Client: The surface to be covered is a mostly helical face of a tetratricopeptide repeat-containing protein from Saccharopolyspora antimicrobica, where aromatic rings and leucines lie among polar and charged side chains.

The target sequence is MQLEEVLASQLQTLGPRDPDTLATRHSLIFLRGLTGDADVAITELEELLTERIAVLGPASPVTLTTRHSLAFFRGQTGDVTGAVSELETVLAAQREIRGDRHPDTLATQQDLEYWRDLN

The starting design, a 64-residue minibinder, is NNSSKKKKRIKLVAIAHVLYFAKQQFENYVYRKDVRGDDDDDDDDADVDVLFELLLVAIELLAD

This is the structural model for those sequences.
């Protein structure tokens, strides 16, 4: 089943702001950005980030995952400073919530080091 | 050759990020099963499709 068909069904049955609808949007944006236009992905992720902050708050795990994706695409398009800024925000929240040794915290730290080395 | 090194680094970061995103989607799937006890086939198919497509992208990045 294609994710576009799933999203269309979720929009009809759950509505545009349901967490499952938003999750499908995130997956579609992410996959399209990887195989297509990263600039479009950045624009769409900024919109999704605004919605997830409004619905679940800035520290929610799904909000942080959105920032992580945004950081990746910004770095891929050459905005390394923007990528670093997003990952620093994510890392600070992950350290507070999960601690320095949690696998998600370590993964974010590793990504941050990769982008900092490109500067 | 800075251009070649930059391309290799971006490829490695892309692979790492694909795996991180796949892990997050899997954890969300497990959470929904635990909280809702939901057997809705449409939701399960979407989660499997996302994981499968992410795996294919990772394989293609490694092949390049």
């Amino acid at each position: 089943m294609q994710l576009e068909e799933v999203l269309a069904s979720q929009l009809q049955t759950l509505g545009p702001r349901d967490p499952d609808t938003l999750a499908t949007r995130h997956s579609l944006i992410f996959l399209r950005g990887l195989t297509g236009d990263a600039d479009v992905a950045i624009t769409e992720l900024e919109e999704l980030l605004t919605e997830r902050i409004a619905v679940l708050g800035p520290a929610s795990p799904v909000t942080l995952t959105t920032r992580h994706s945004l950081a990746f695409f910004r770095g891929q398009t050459g905005d390394v400073t923007g990528a670093v800024s997003e990952l620093e925000t994510v890392l600070a929240a992950q350290r507070e919530i999960r601690g320095d040794r949690h696998p998600d915290t370590l993964a974010t730290q590793q990504d941050l080091e990769y982008w900092r080395d490109l500067n | 050759n800075n251009s070649s090194k930059k391309k290799k680094r971006i490829k490695l970061v892309a692979i790492a990020h694909v795996l991180y995103f796949a892990k997050q989607q899997f954890e969300n799937y497990v959470y929904r099963k635990d909280v809702r006890g939901d057997d809705d086939d449409d939701d399960d198919d979407a989660d499997v499709d996302v994981l499968f497509e992410l795996l294919l992208v990772a394989i293609e990045l490694l092949a390049d």

Consultant: The structures and binding effects here may be plausible, but all are computed, not measured. The starting design has no reliably predicted placement on the target. Each mutant is compared with the incumbent, the best design so far, and mutations always belong to the binder.

Client: Tell me whether E53V, in helix 2, gains or loses affinity.

Consultant: Neither; predicted affinity is about the same. Trading an acid for valine leaves the placement uncertain.

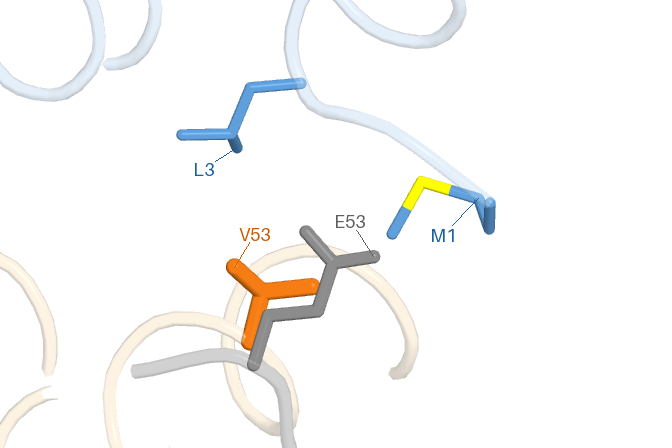
E53V near target M1 and L3, with the old binder overlaid on the new pose, the old side chain gray, the new orange and target residues blue. Only one of the repeated predictions is pictured each time, with dashes for its possible hydrogen bonds; the text follows the consensus of the predictions, so the two can differ.

Client: Would Q24S/D49E bind less well than the incumbent?

Consultant: No, about as well, by prediction. A shorter polar residue in helix 1 and a longer acid in helix 2 yield no dependable interface.

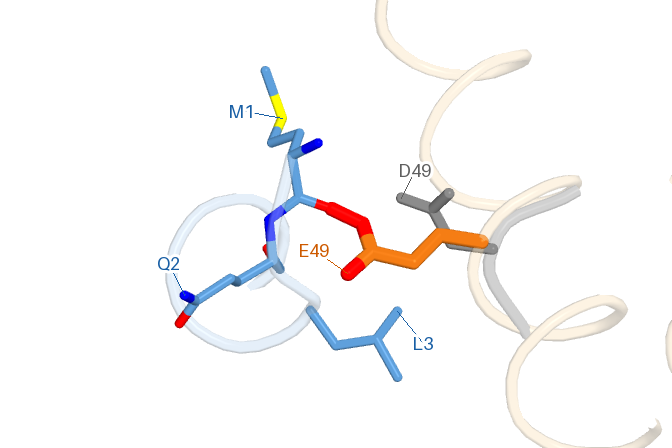
D49E with target M1, Q2 and L3.

Client: Can Y20F be regarded as beneficial for engaging the target?

Consultant: No, it is modelled as inconsequential. Removing this helix 1 hydroxyl leaves the docking unresolved.

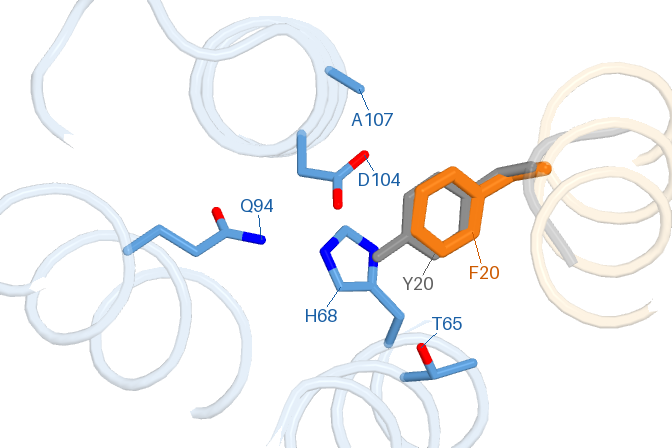
Y20F with target T65, H68, D104 and A107.

Client: Does V50F/V57H gain or lose affinity?

Consultant: Neither, as computed. Two rings replace valines in helix 2, with no trustworthy contacts to interpret.

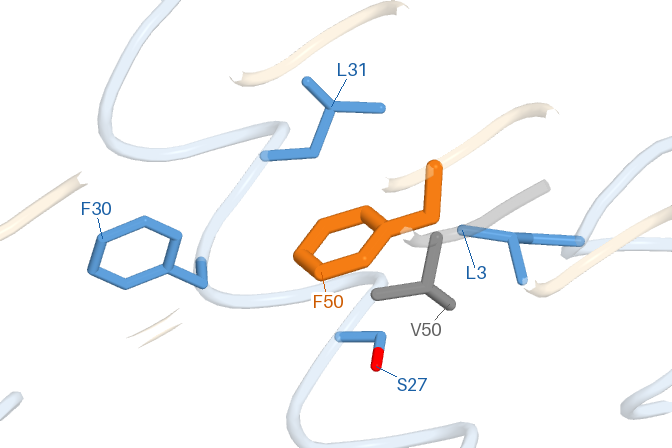
V50F with target L3, S27, F30 and L31.

Client: Would A14I/L54M bind less well?

Consultant: No, it is expected to bind about as well. Reshaping a hydrophobic residue on each helix does not settle the placement, so the starting design remains the incumbent.

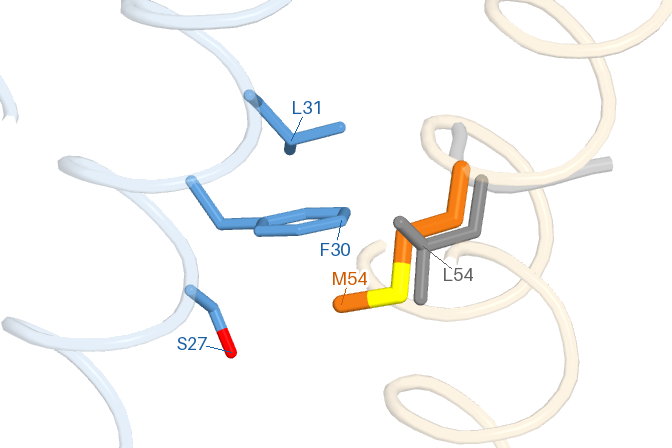
L54M with target S27, F30 and L31.

Client: Can Q25H be considered beneficial?

Consultant: Yes, predicted binding improves, and this mutant becomes the incumbent. The binder now has a credible placement, with H25 in helix 1 resting against target T24 and hydrogen bonding to target S27. Histidine's flat, polar ring probably suits this spot because it can do both at once.

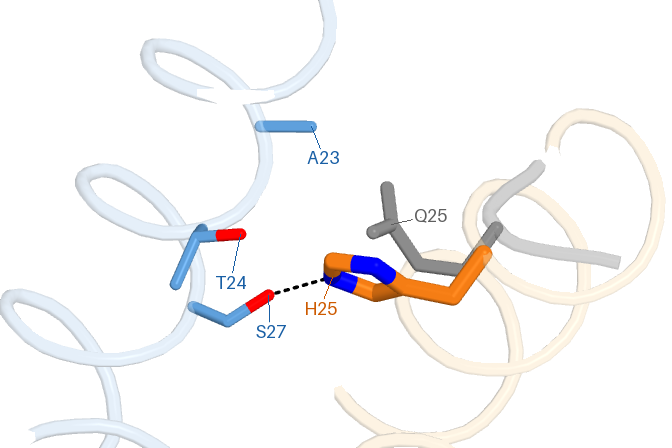
Q25H with target A23, T24 and S27, the old binder overlaid on the new pose.

Client: Tell me whether H17Y/F21I gains or loses affinity.

Consultant: It loses a great deal of predicted affinity. In the incumbent's helix 1, H17 lies against target F30, H68 and S69 and hydrogen bonds to that serine, while F21 covers target H26, S27 and F30. The mutant no longer docks convincingly. Tyrosine may be too large to keep those bonds, but neither mutation can be blamed alone.

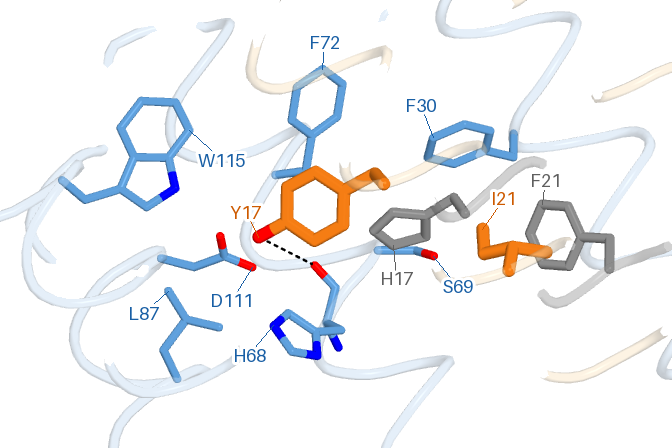
H17Y/F21I with target F30, H68, S69 and F72.

Client: Would A46D bind less well than the incumbent?

Consultant: No, about as well in the model. This helix 2 position goes from grazing target V6 to leaning on it, but an acid presumably gains little from a valine. Alanine stays.

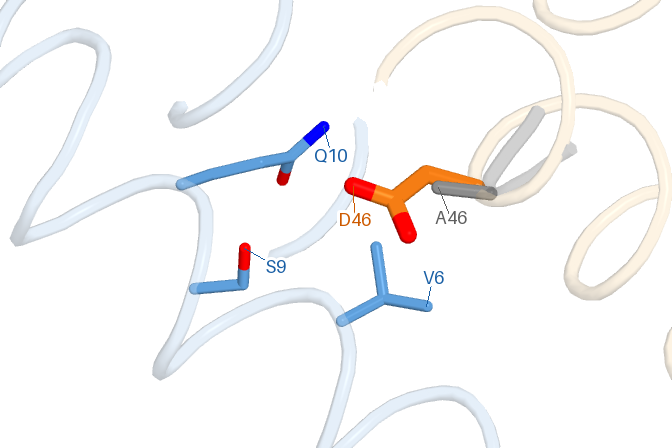
A46D with target V6, S9 and Q10.

Client: Is Q24E/N28L beneficial for engagement?

Consultant: Yes, it is predicted to help, and both helix 1 mutations are kept. Binder Q24 only brushes target V62, whereas E24 meets target A23 and V62 and forms a salt bridge with target R52. Binder L28 gives up asparagine's hydrogen bond to target D20 but covers both P19 and D20 there. Charge pairing, broader packing or both may outweigh two apparent costs: binder D47 nears the similarly charged target D20, and binder K6 leaves target Y114.

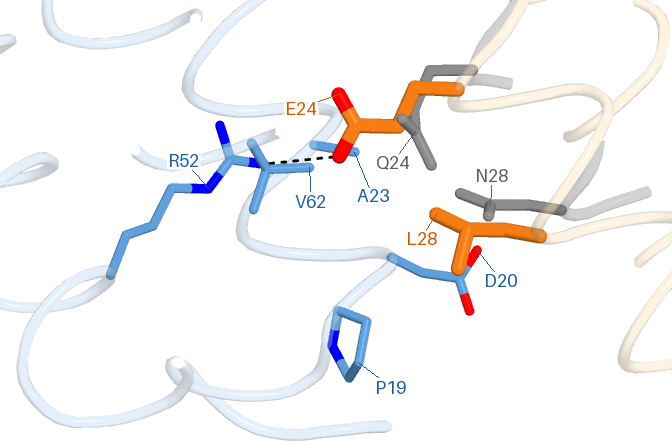
Q24E/N28L with target P19, D20, A23, R52 and V62.

Client: Does D49Y/V50F gain or lose affinity?

Consultant: It loses affinity, as modelled. Binder position 49 goes from no lasting contact to skimming target M1, while F50 keeps target L3 but loses valine's contact with target V6. Binder E53 also loses its packing and backbone hydrogen bond at target L3. The added bulk may shift helix 2, and separating binder D47 from target D20 is evidently not enough to compensate.

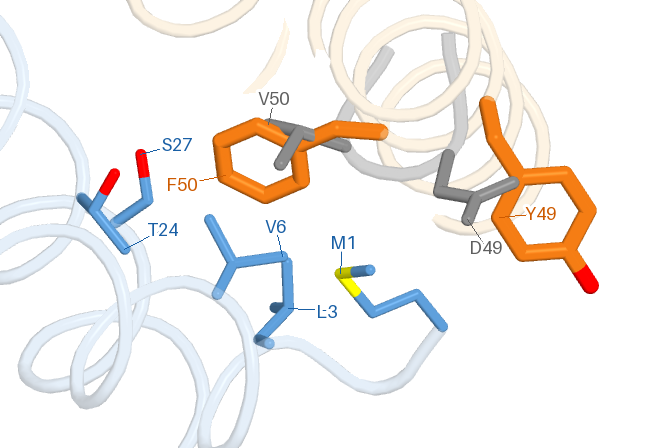
D49Y/V50F with target M1, L3 and V6.

Client: Would Y20I/F21L bind less well?

Consultant: No, it is predicted to bind better, and it becomes the incumbent. Binder I20 forgoes tyrosine's hydrogen bond to target T65 but extends its packing from that threonine to target P103, D104 and A107. Binder L21 keeps target H26 and F30 and releases S27.

Further along helix 1, K6 reaches target L118, I10 reaches target Y114, and R9 trades target Q110 and D111 for a salt bridge with target D117, while A14 eases off target F30. Smaller aliphatic side chains may let the helix reseat, though their separate contributions are unknown.

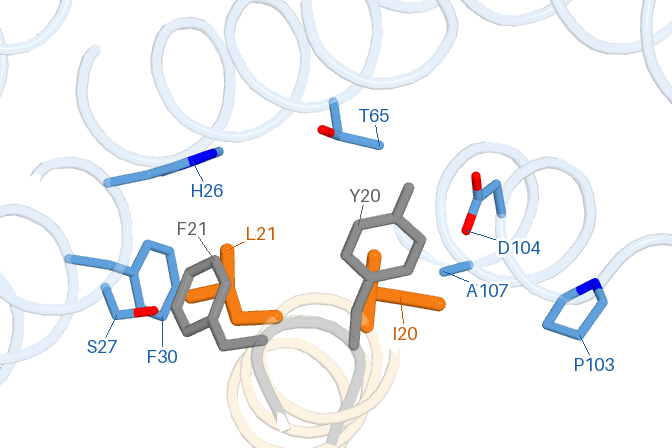
Y20I/F21L with target H26, F30, T65, P103, D104 and A107.

Client: Can E53M be regarded as beneficial?

Consultant: No, its computed effect is negligible, so glutamate stays. Methionine adds target M1 and Q2 to the existing contact with target L3, and binder R9 settles against target D117. The extra contacts do not explain the flat result, though a chain end may offer little firm support.

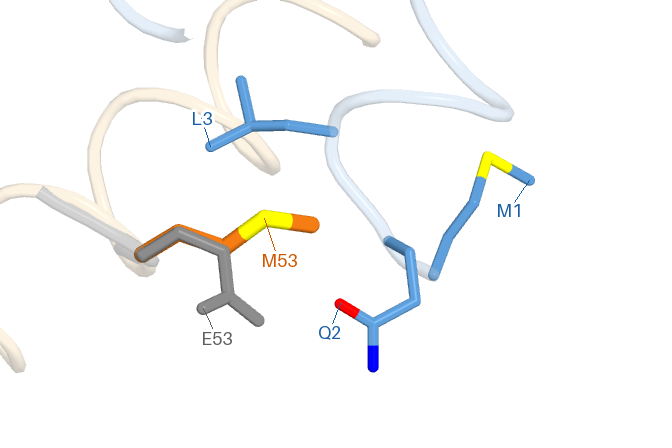
E53M with target M1, Q2 and L3.

Client: Tell me whether L28G gains or loses affinity.

Consultant: It loses predicted affinity. Leucine's contacts with target P19 and D20 vanish, and glycine offers no replacement. That suggests the packing matters, although glycine may also loosen the helix.

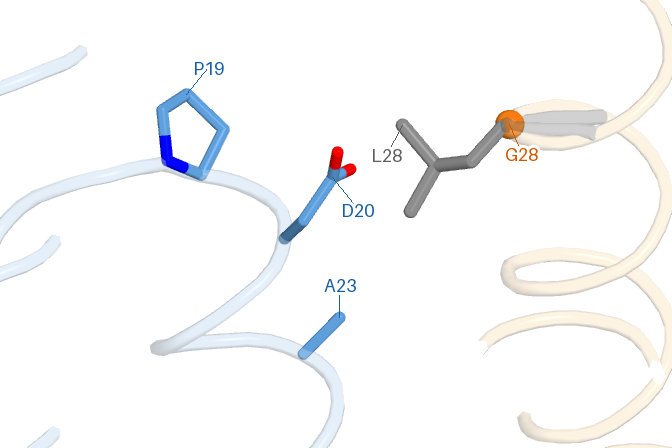
L28G with target P19, D20 and A23.

Client: Would A14I alone bind less well than the incumbent?

Consultant: No, better by prediction, so it is carried forward. Alanine only grazes target F30, L34 and F72, whereas isoleucine nestles against the latter two, apparently filling a hydrophobic gap. Binder L12 also gains a backbone hydrogen bond with target Q110. The earlier A14I/L54M shows no benefit, perhaps because the helix must first be seated, or because L54M offsets it.

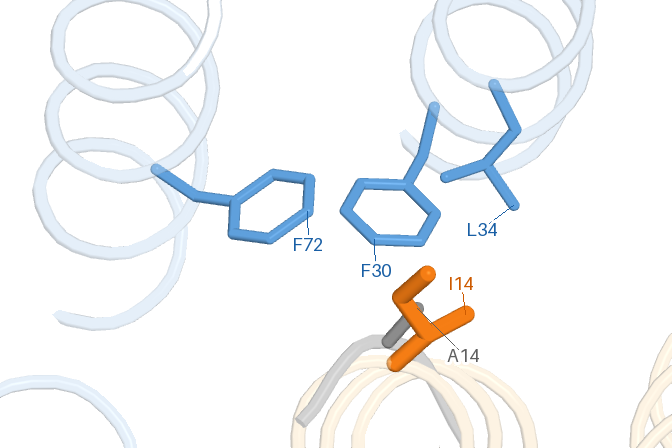
A14I with target F30, L34 and F72.

Client: Can I10L/H17D be counted as beneficial?

Consultant: Yes, modelled binding improves, and both are kept. Binder L10 touches target F72 and Y114, as isoleucine does. Binder D17 stays against target F30 and H68, loses target S69 and hydrogen bonds to H68 instead. An acid can suit a histidine partner, but it also sits near the acidic target D111. The contacts do not fully explain the gain or show which mutation supplies it.

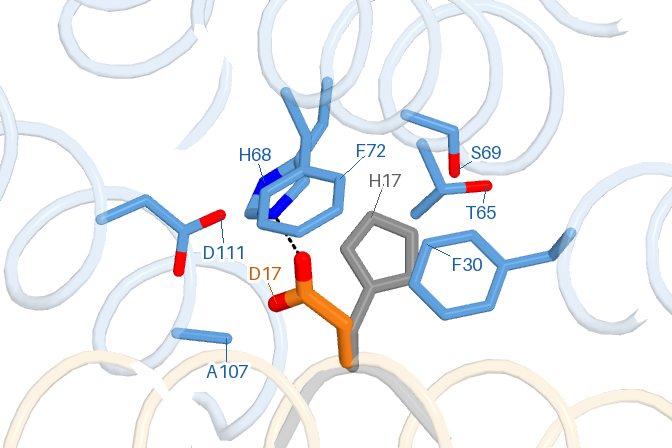
H17D with target F30, H68, S69 and D111.

Client: Does K6R/V13I gain or lose affinity?

Consultant: Neither; expected affinity is essentially unchanged, and the incumbent stands. These conservative helix 1 swaps keep the same partners: target L118 for position 6, and target F72, Q110, D111 and Y114 for position 13.

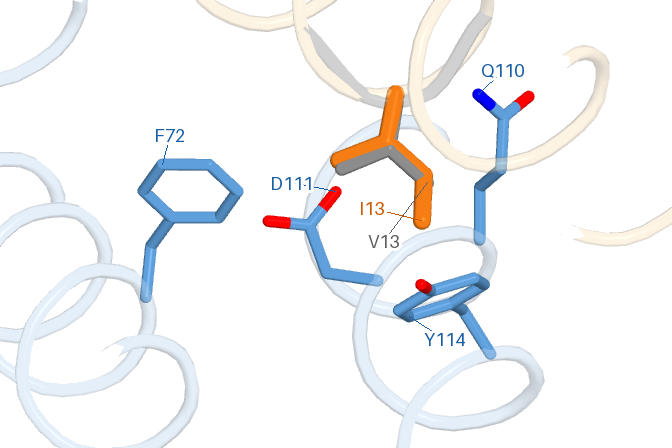
V13I with target F72, Q110, D111 and Y114.

Client: Would L21Y bind less well?

Consultant: Yes, far less well, according to the prediction. Tyrosine retains target H26 and F30 and adds a hydrogen bond to target S69, but binder I20 loses target T65 and binder E24 loses target V62. Phenylalanine fits here in earlier incumbents, so the hydroxyl, or a ring in this altered setting, may lever the neighbours away.

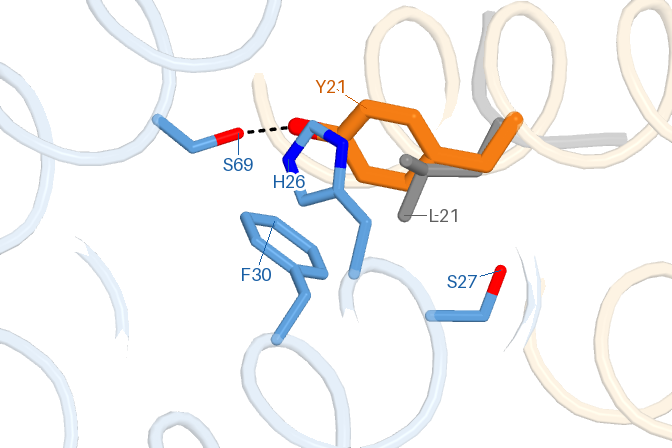
L21Y with target H26, S27, F30 and S69.

Client: Is L10P beneficial for engagement?

Consultant: No, it is predicted to be detrimental. Proline keeps target Y114 but loses target F72, and, lacking a backbone NH, probably disturbs helix 1. A new contact between binder K23 and target P103 does not make up for it.

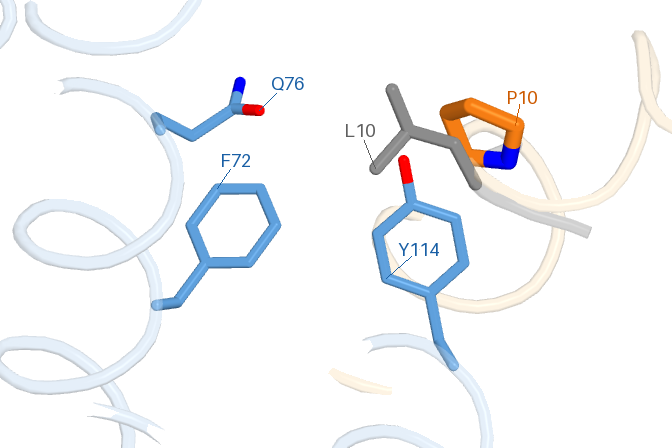
L10P with target F72, Q76 and Y114.

Client: Which design is best overall?

Consultant: The one carrying I10L/A14I/H17D/Y20I/F21L/Q24E/Q25H/N28L. It is predicted to bind far better than the start, through a confidently modelled interface.

Its sequence is NNSSKKKKRLKLVIIADVLILAKEHFELYVYRKDVRGDDDDDDDDADVDVLFELLLVAIELLAD

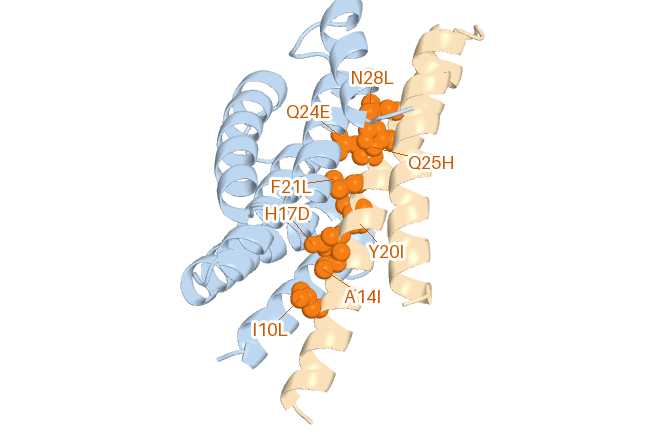
The final complex, with the target pale blue, the binder pale orange and side chains that differ from the start as orange spheres.

Client: What does this target want from a binder?

Consultant: The predictions favor an interface carried by helix 1, with a stripe of aliphatic side chains. Binder L10, V13 and I14 cover the patch formed by target L34, F72 and Y114. Binder V18 and L21 meet target F30, binder I20 spans target T65 and A107, and binder L28 covers target P19.

They also favor matched polar partners: binder H25 with target S27, binder D17 with target H68, and salt bridges from binder R9, K23, E24 and R32 to target D117, D104, R52 and D20, respectively. Helix 2 lends support, with V50 and E53 on target L3, and L54 and V57 on target L31.

In the binder, they argue against proline at 10, glycine at 28 and paired aromatics at 49 and 50, and most strongly against tyrosine at 21 and the H17Y/F21I combination. An extra contact appears worth little if it costs the packing of neighbouring residues.